# An antibody Fv against the helical face of RaiA

The target was the ribosome-associated translation inhibitor RaiA from a Lentisphaerota bacterium: MPIDVTVRHAVVSSALQKYVRTAAAEMLEEFPSAIHIHVVLDVAEHGRKKSAEVIVRVKRHGTKEATATADNWRLAVDEAFDRLERQLRKLQEREEVRRR

The starting Fv, heavy chain then light chain: VH: QVQLPESGPRLVKPSETLSLTCSVSGESINRETYIWTWIRQHPGKGLEWIGNIYVGGLTYYSPSLKTRLTISIDTSKNQFYLRLNSATAADTAVYYCARIVERYRPYSGLLYKMDVWGQGTTVTVSS VL: DIVMTQSPLSLPVTPGEPASISCRSSQSLLADVGTTFLDWYLQKPGQSPQLLIYLVSNRLSGVPDRFSGSGSGTYFTLKISRVEAEDVGVYYCMQSIQDSDTFGQGTKVEIK

A model of the two together, with the target as the first chain:
């Protein structure tokens, strides 16, 4: 499957897993060169901080990744995907300019 | 215009496998943000969710049907399928397929809507 | 596992009058991601179900504005401000917060 979600040291809701999977699915649709996404959900500070790491495999460019830590799962996930999206957009823009 | 016609045998004998096909027309089934769904309705009764499949093959099944149920997808044919083993008269129903659209909306949550339904196909399980 | 209970199960109406249908869930439908997973469907006589309202209060494109949804947590309401003859049928609420979806029993709206 092109999307993997790993949960470490925590139990997460079904809704959060859907949220993460849907965010990954949209990234695959928006960036055709992205071929696999792995999301790792973890905790720190005795469960008080939530961590999301998003790892994407990109054709001809290897692996790109971003991590965010926040007080709640949604914020950590949103920040991690936002950071990775910015990386992928910059890569996509360089590819478009290079081909011109 | 997206349409989801259901097809398959209208009459199934007890103990046999109930097999249905949902053919997706007007769009590609091969979208990571779509969920493909089976729902049934027994005569004179309400709606019962059967199960979901993502294009990648991830499935979720109703606990009451899980041991007899297989949902599968074939992107090359733009179809997904329902197989329900060991049919009984209790499986007599109208069967619908449907599409769920999911969208990621940072700070707003998840967009989720089951917005397209098939017309339904009646399956009778009897001798 | 989430039980969805609708009230009333039968709702006779006069055209032009308001109608209200309630739906109660055995658990909160507000997810930790901020989404409340409650939808409303209408099944007109002889037709397949159609989505009216998704995620509590969002009207699907083409649904008249006389339909409105509200609620939170475990209690939700669908209102029709002025019922028309074409609004007859069975209305269902549905939850999708977990791995298995559940419909309410349905509310049959019919003309008196």

The site lay mainly on two target helices, one running from S14 to E29 and the other carrying R74 and D78. The light chain met the beginning of the first helix, CDR-H3 crossed its middle at Y19 and T22, and CDR-H1 reached its acidic far end. Residues are numbered sequentially along each chain, not by an antibody scheme. All structures and binding outcomes here were predicted by a computational model, and none was measured.

## CDR-H3 and the light-chain loops

The first variant, heavy-chain Y104H with light-chain V33I, was predicted to be beneficial and became the current lead. H104 gave up the tyrosine's packing on target E26, but still lay against Y19, T22 and A23, kept the hydrogen bond to D78 and added one to Y19. I33 made the same contacts as valine, including packing on target A15, L16 and Y19. Heavy-chain Y107 also gained hydrogen bonds to target Y19, R74 and D82. The compact imidazole may have let CDR-H3 settle better across the helices, though neither substitution was tested alone.

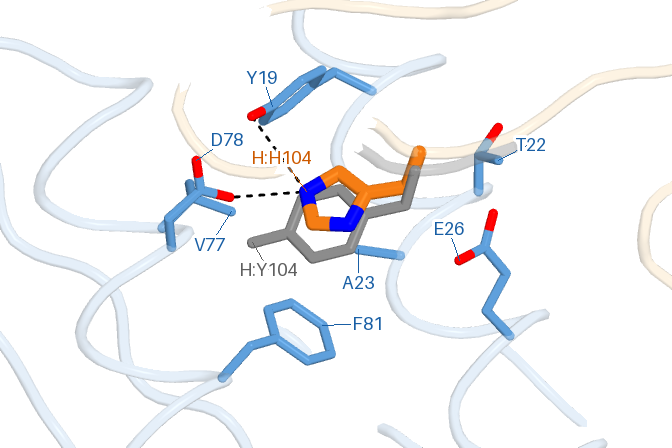
Heavy-chain Y104H near target Y19, T22, E26 and D78, with the old side chain gray, the new one orange and target residues blue. These views use one predicted model apiece and draw its polar contacts as dashes; the description keeps to bonds found in a majority of the models.

For light-chain F37K/Q98L, the predicted effect was strongly negative. F37 had only grazed target A15, and Q98 had made a backbone hydrogen bond to K18; neither replacement held a steady contact. Target K18 now engaged heavy-chain Y54 and E102, while the heavy chain lost packing on R21 and A25, suggesting that the whole Fv had shifted.

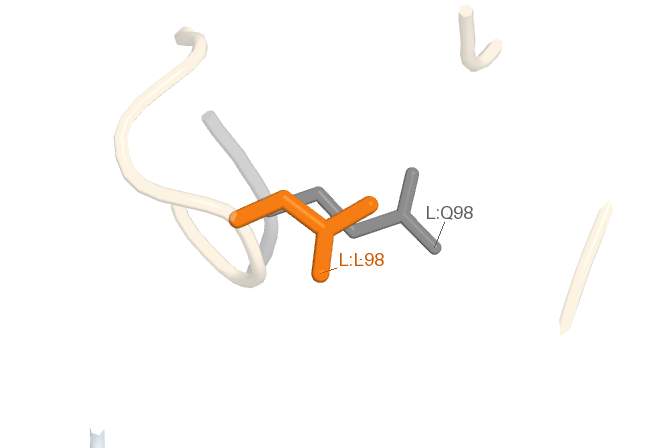
Light-chain Q98L, with the old binder superposed on the new pose and no target residue near enough to draw.

## Contacts along the first helix

Heavy-chain L58A with light-chain A31L was predicted to be strongly deleterious, and the model could not place the Fv with confidence. L58 had rested on target R21, whose long aliphatic stem offers a surface that alanine may be too short to reach. Light-chain A31 had only brushed target A15, and a leucine there may have been crowded.

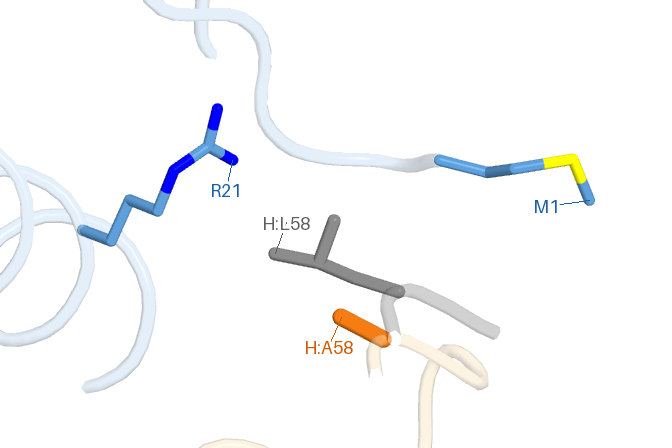
Heavy-chain L58A beside target M1 and R21.

Heavy-chain L58S/R103S also had a strongly negative predicted effect, leaving no reliable pose. Besides the leucine's packing on target R21, this variant removed an arginine that had formed salt bridges with E26 and E29. Small, neutral serines could presumably supply neither the nonpolar surface nor the charge.

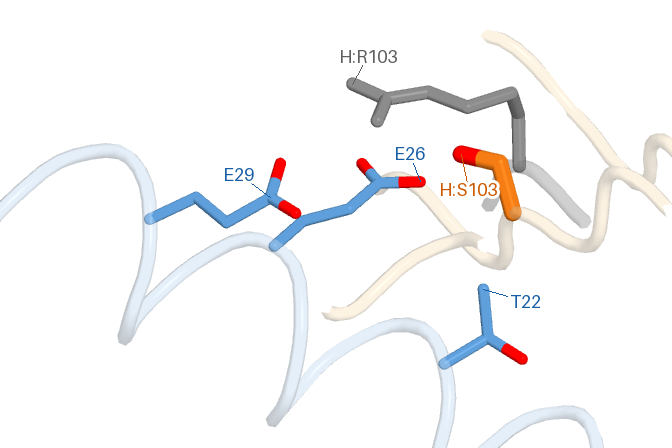
Heavy-chain R103S, superposed on the earlier pose, near target T22, E26 and E29.

Pairing heavy-chain L110R with light-chain D32Q was predicted to be highly deleterious, with the binding mode unresolved. L110 had covered target Y19 and T22, and D32 had hydrogen-bonded to S13. Arginine brought a charge to a packing position close to target K18, while glutamine changed both the reach and the charge of the S13 partner. Either could have been costly.

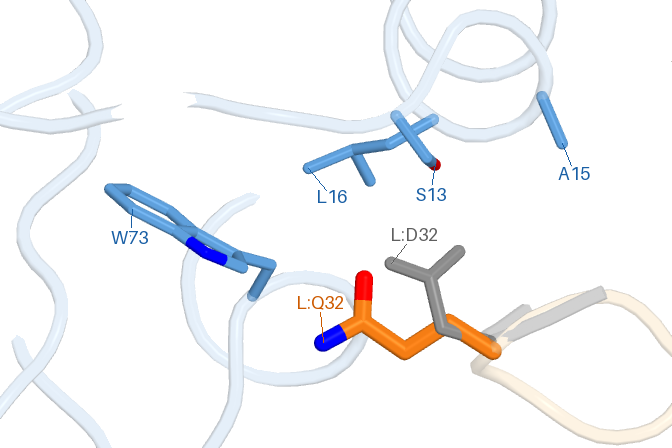
Light-chain D32Q, superposed on the earlier pose, near target S13, A15, L16 and W73.

## Around target Y19 and S13

The predicted effect of heavy-chain H104Y with light-chain I33N was strongly negative, and no dependable complex emerged. Tyrosine at 104 had been compatible with the starting pose, so suspicion fell mainly on the asparagine. It put a polar amide where isoleucine had covered the largely nonpolar patch of target A15, L16 and Y19.

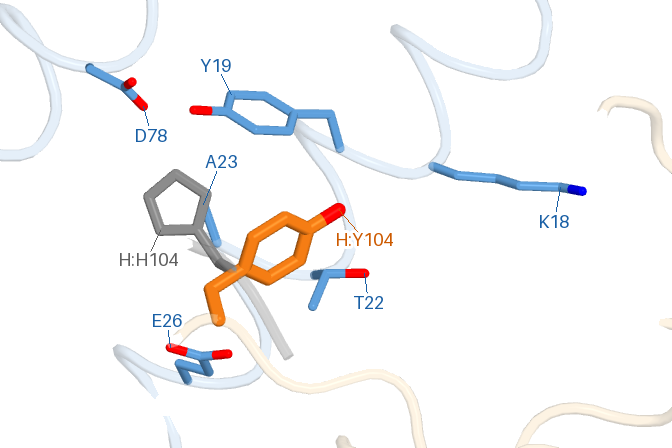
Heavy-chain H104Y, superposed on the earlier pose, among target Y19, T22, A23, E26 and D78.

Heavy-chain R105H with light-chain D32E was predicted to be deleterious. Position 105 was marginal with either residue, grazing target Y19 before and R74 afterwards. Glutamate kept the aspartate's charge but lost its hydrogen bond to target S13, suggesting that length mattered there. Heavy-chain H104 also traded its hydrogen bonds to target Y19 and D78 for closer contact with E26.

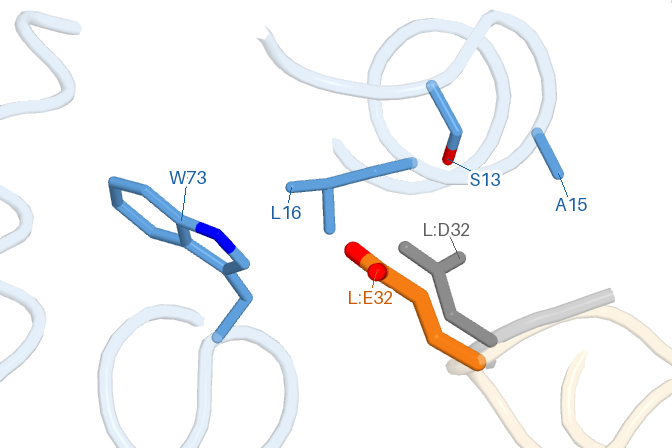
Light-chain D32E near target S13, A15, L16 and W73.

A negative effect was likewise predicted for heavy-chain R103N with light-chain D99M. Asparagine only skimmed target T22 and E26, without the salt bridges to E26 and E29. Methionine packed on target S14, Q17 and K18 in place of the aspartate's hydrogen bond to S14. The added packing apparently did not repay the lost polar interactions.

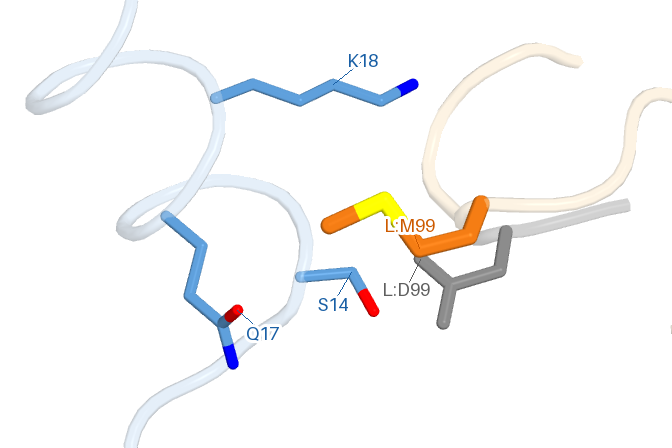
Light-chain D99M against target S14, Q17 and K18.

The variant carrying heavy-chain G109N and light-chain I33V was predicted to be strongly deleterious and could not be docked convincingly. Valine had covered target A15, L16 and Y19 in the starting design, making G109N the likelier cause. G109 had lain just within reach of target Y19 and R74, where the loop may have needed glycine's small size or backbone freedom.

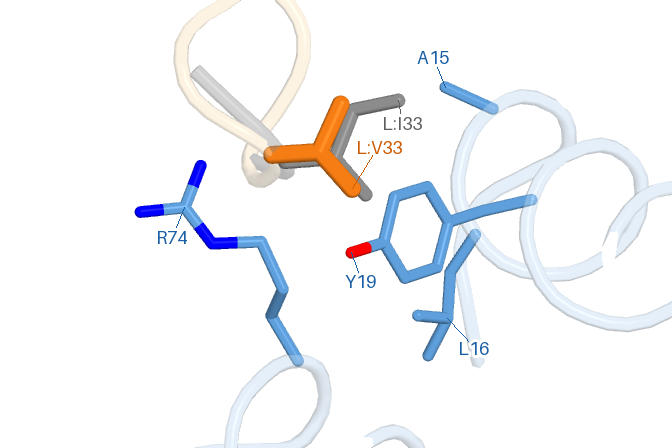
Light-chain I33V, superposed on the earlier pose, beside target A15, L16, Y19 and R74.

Heavy-chain S108G with light-chain I33P gave a large negative predicted effect and an uncertain pose. Both original residues had made backbone hydrogen bonds to target R74. Glycine could have loosened CDR-H3, while proline restricts the backbone and may have reshaped CDR-L1, disturbing that bond and the neighboring packing.

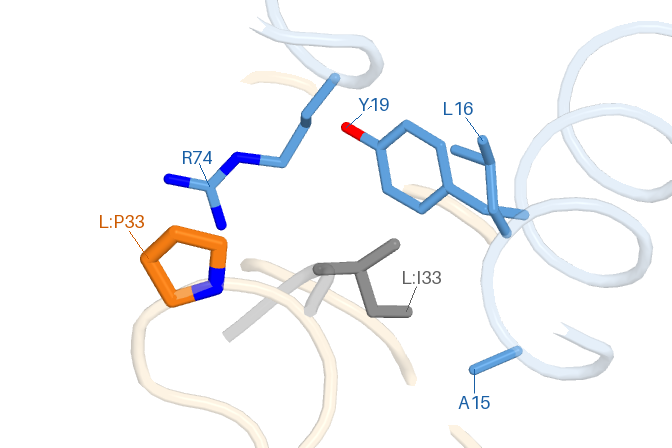
Light-chain I33P, superposed on the earlier pose, near target A15, L16, Y19 and R74.

## Target T22 and the span between the helices

Heavy-chain H104F/Y107R was predicted to be highly deleterious, with no trustworthy binding mode. Phenylalanine lacked the polar group that both histidine and tyrosine had offered target D78. Y107 had packed on target L75, D78 and D82 and hydrogen-bonded to E79 and D82. Arginine might seem suited to those acids, but it could not reproduce the ring's shape.

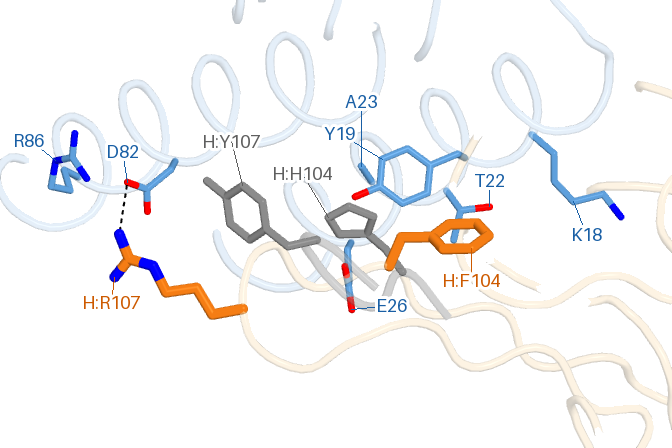
Heavy-chain H104F and Y107R, with target Y19, T22, A23, E26, D82 and R86.

For heavy-chain E102R with light-chain F37Y, the predicted effect was strongly negative, and the Fv's position was again ill defined. E102 had packed on and hydrogen-bonded to target T22. A long cation there would sit near target K18 and R21, a plausible source of repulsion. The hydroxyl added at F37, on the fringe of target A15, could not be assessed separately.

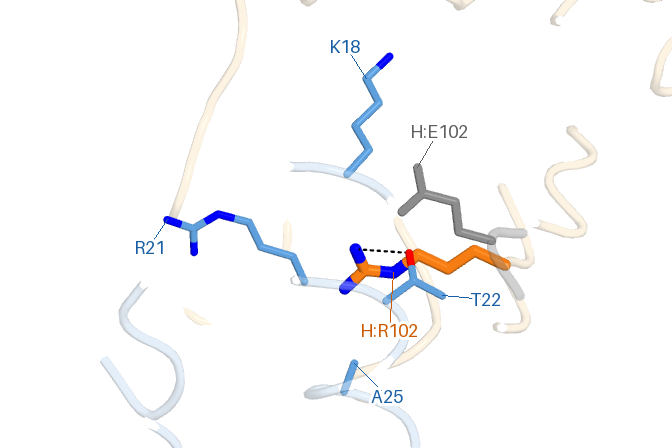
Heavy-chain E102R near target K18, R21, T22 and A25.

Heavy-chain T33H/Y107R was predicted to be strongly deleterious and yielded no credible pose. T33 had fitted against target A25 and E26 and hydrogen-bonded to E29, a space perhaps too tight for an imidazole. This second setback with Y107R hinted that the tyrosine mattered on the second helix, although the partner substitutions could also explain both results.

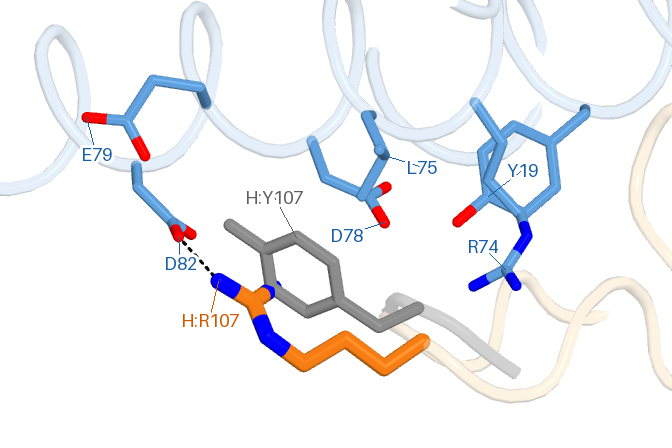
Heavy-chain Y107R near target R74, L75, D78, E79 and D82.

A strongly negative effect was predicted for heavy-chain L58E/H104W, which also left the complex unresolved. Glutamate might have paired with target R21, but like alanine and serine it gave up leucine's nonpolar bulk. Tryptophan may have been too broad for the spot on target Y19, T22 and A23 that had accepted histidine and tyrosine.

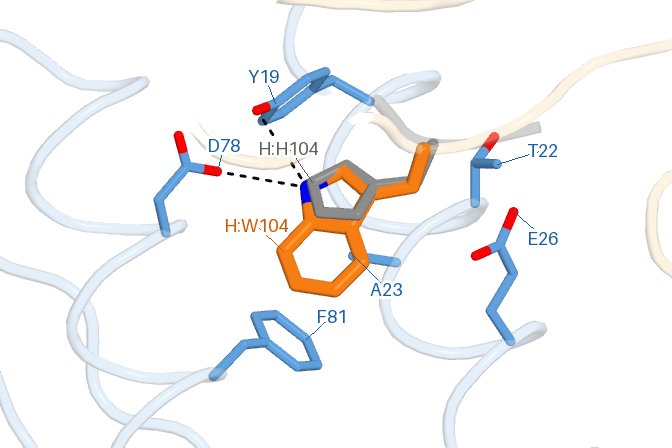
Heavy-chain H104W among target Y19, T22, A23, E26, D78 and F81.

## The target's N-terminus and the surface around K18

Heavy-chain E32Y/Y112W was predicted to be beneficial, and it replaced the current lead. E32 had packed only on target A25, whereas tyrosine spread over P2, A25 and L28. An aromatic ring plausibly suited this nonpolar surface, and it removed a negative charge near target E29. Neither residue at 112 made steady contact, so the contacts did not explain any contribution from the tryptophan.

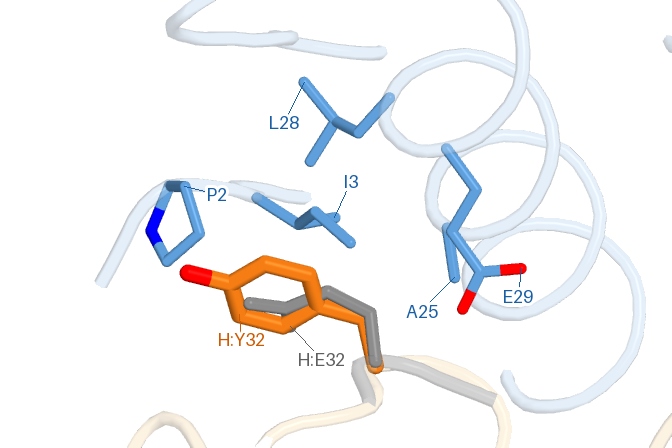
Heavy-chain E32Y near target P2, I3, A25, L28 and E29.

The predicted effect of heavy-chain G56F/E102S was positive, and this pair was carried forward too. Glycine had scarcely reached target M1, while phenylalanine packed on M1, P2 and I3, extending the hydrophobic contact. Serine kept the glutamate's hydrogen bond and packing at target T22, so a negative charge seemed unnecessary there. Heavy-chain L110 gained packing on target K18, and H104 swapped its hydrogen bond to Y19 for one to E26. The gain came despite heavy-chain R103 losing its salt bridge to E26, and could not be assigned to either substitution alone.

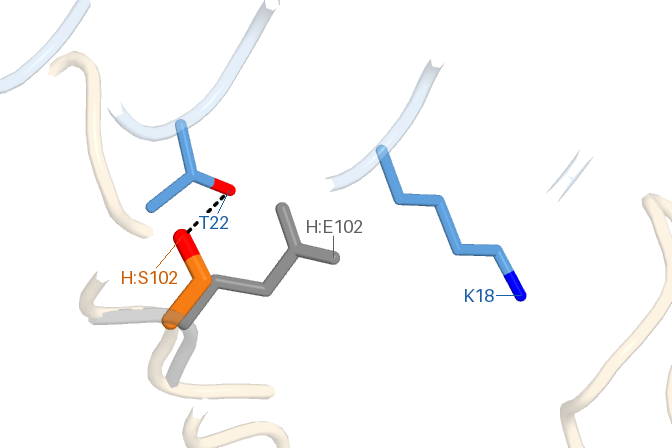
Heavy-chain E102S beside target K18 and T22.

Heavy-chain W112D with light-chain I33Q was predicted to be strongly deleterious. In the current lead, W112 had come to rest on target K18, and aspartate replaced that packing with a salt bridge. Glutamine hydrogen-bonded to the backbone of target A15 and packed on A15, Y19 and R74, but lost L16. Light-chain S96 also lost its backbone hydrogen bond to K18. The new polar interactions probably did not compensate for the nonpolar contact surrendered.

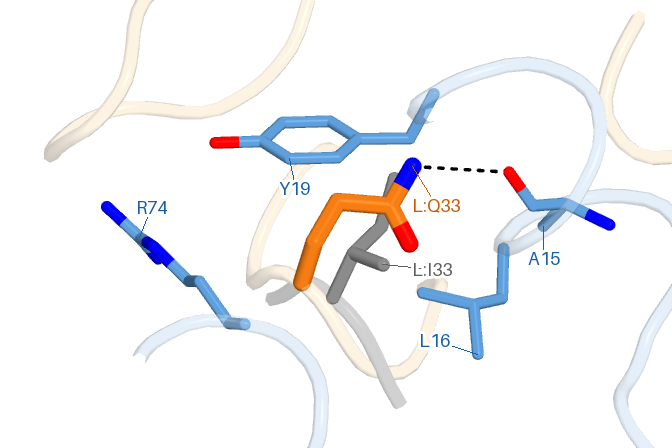
Light-chain I33Q near target A15, L16, Y19 and R74.

## What the RaiA surface favors

The best design carried heavy-chain E32Y/G56F/E102S/Y104H/Y112W and light-chain V33I. It had a confidently modelled interface and was predicted to be a large improvement on the start.

Its sequences were: VH: QVQLPESGPRLVKPSETLSLTCSVSGESINRYTYIWTWIRQHPGKGLEWIGNIYVFGLTYYSPSLKTRLTISIDTSKNQFYLRLNSATAADTAVYYCARIVSRHRPYSGLLWKMDVWGQGTTVTVSS VL: DIVMTQSPLSLPVTPGEPASISCRSSQSLLADIGTTFLDWYLQKPGQSPQLLIYLVSNRLSGVPDRFSGSGSGTYFTLKISRVEAEDVGVYYCMQSIQDSDTFGQGTKVEIK

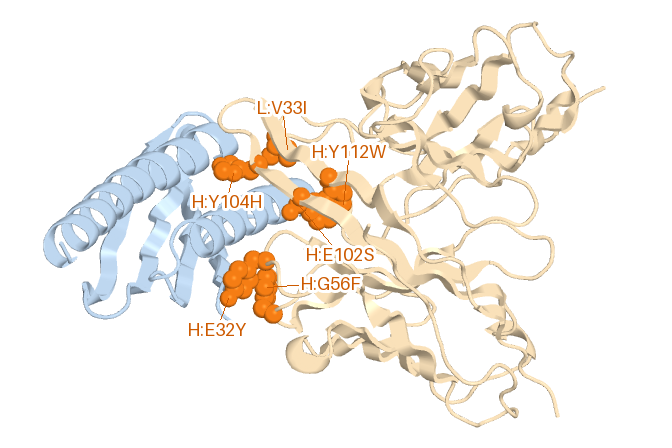
The final complex, with the target pale blue, the binder pale orange and side chains that differ from the start as orange spheres.

Because substitutions came in pairs, each preference is an inference. The predictions favored aromatic rings at heavy-chain 32 and 56, covering target A25, L28 and the N-terminal strand. They also favored nonpolar cover along the first helix: light-chain I33 on A15, L16 and Y19, heavy-chain L110 and W112 around K18, and heavy-chain L58 on R21.

In CDR-H3, they favored a polar ring at 104, with histidine in the best design, a non-basic hydrogen-bonding residue such as serine at 102 facing target T22, and Y107 on the second helix. At the ends of the site, light-chain D32 and D99 served target S13 and S14, while heavy-chain R31 and T33 served E29.

The predictions argued against polar residues or proline at light-chain 33, small or acidic ones at heavy-chain 58, arginine at heavy-chain 102, 107 or 110, and replacing heavy-chain R103 or G109. Overall, they favored extending nonpolar contact while preserving the short polar anchors, and did not reward trading packing for charge pairs.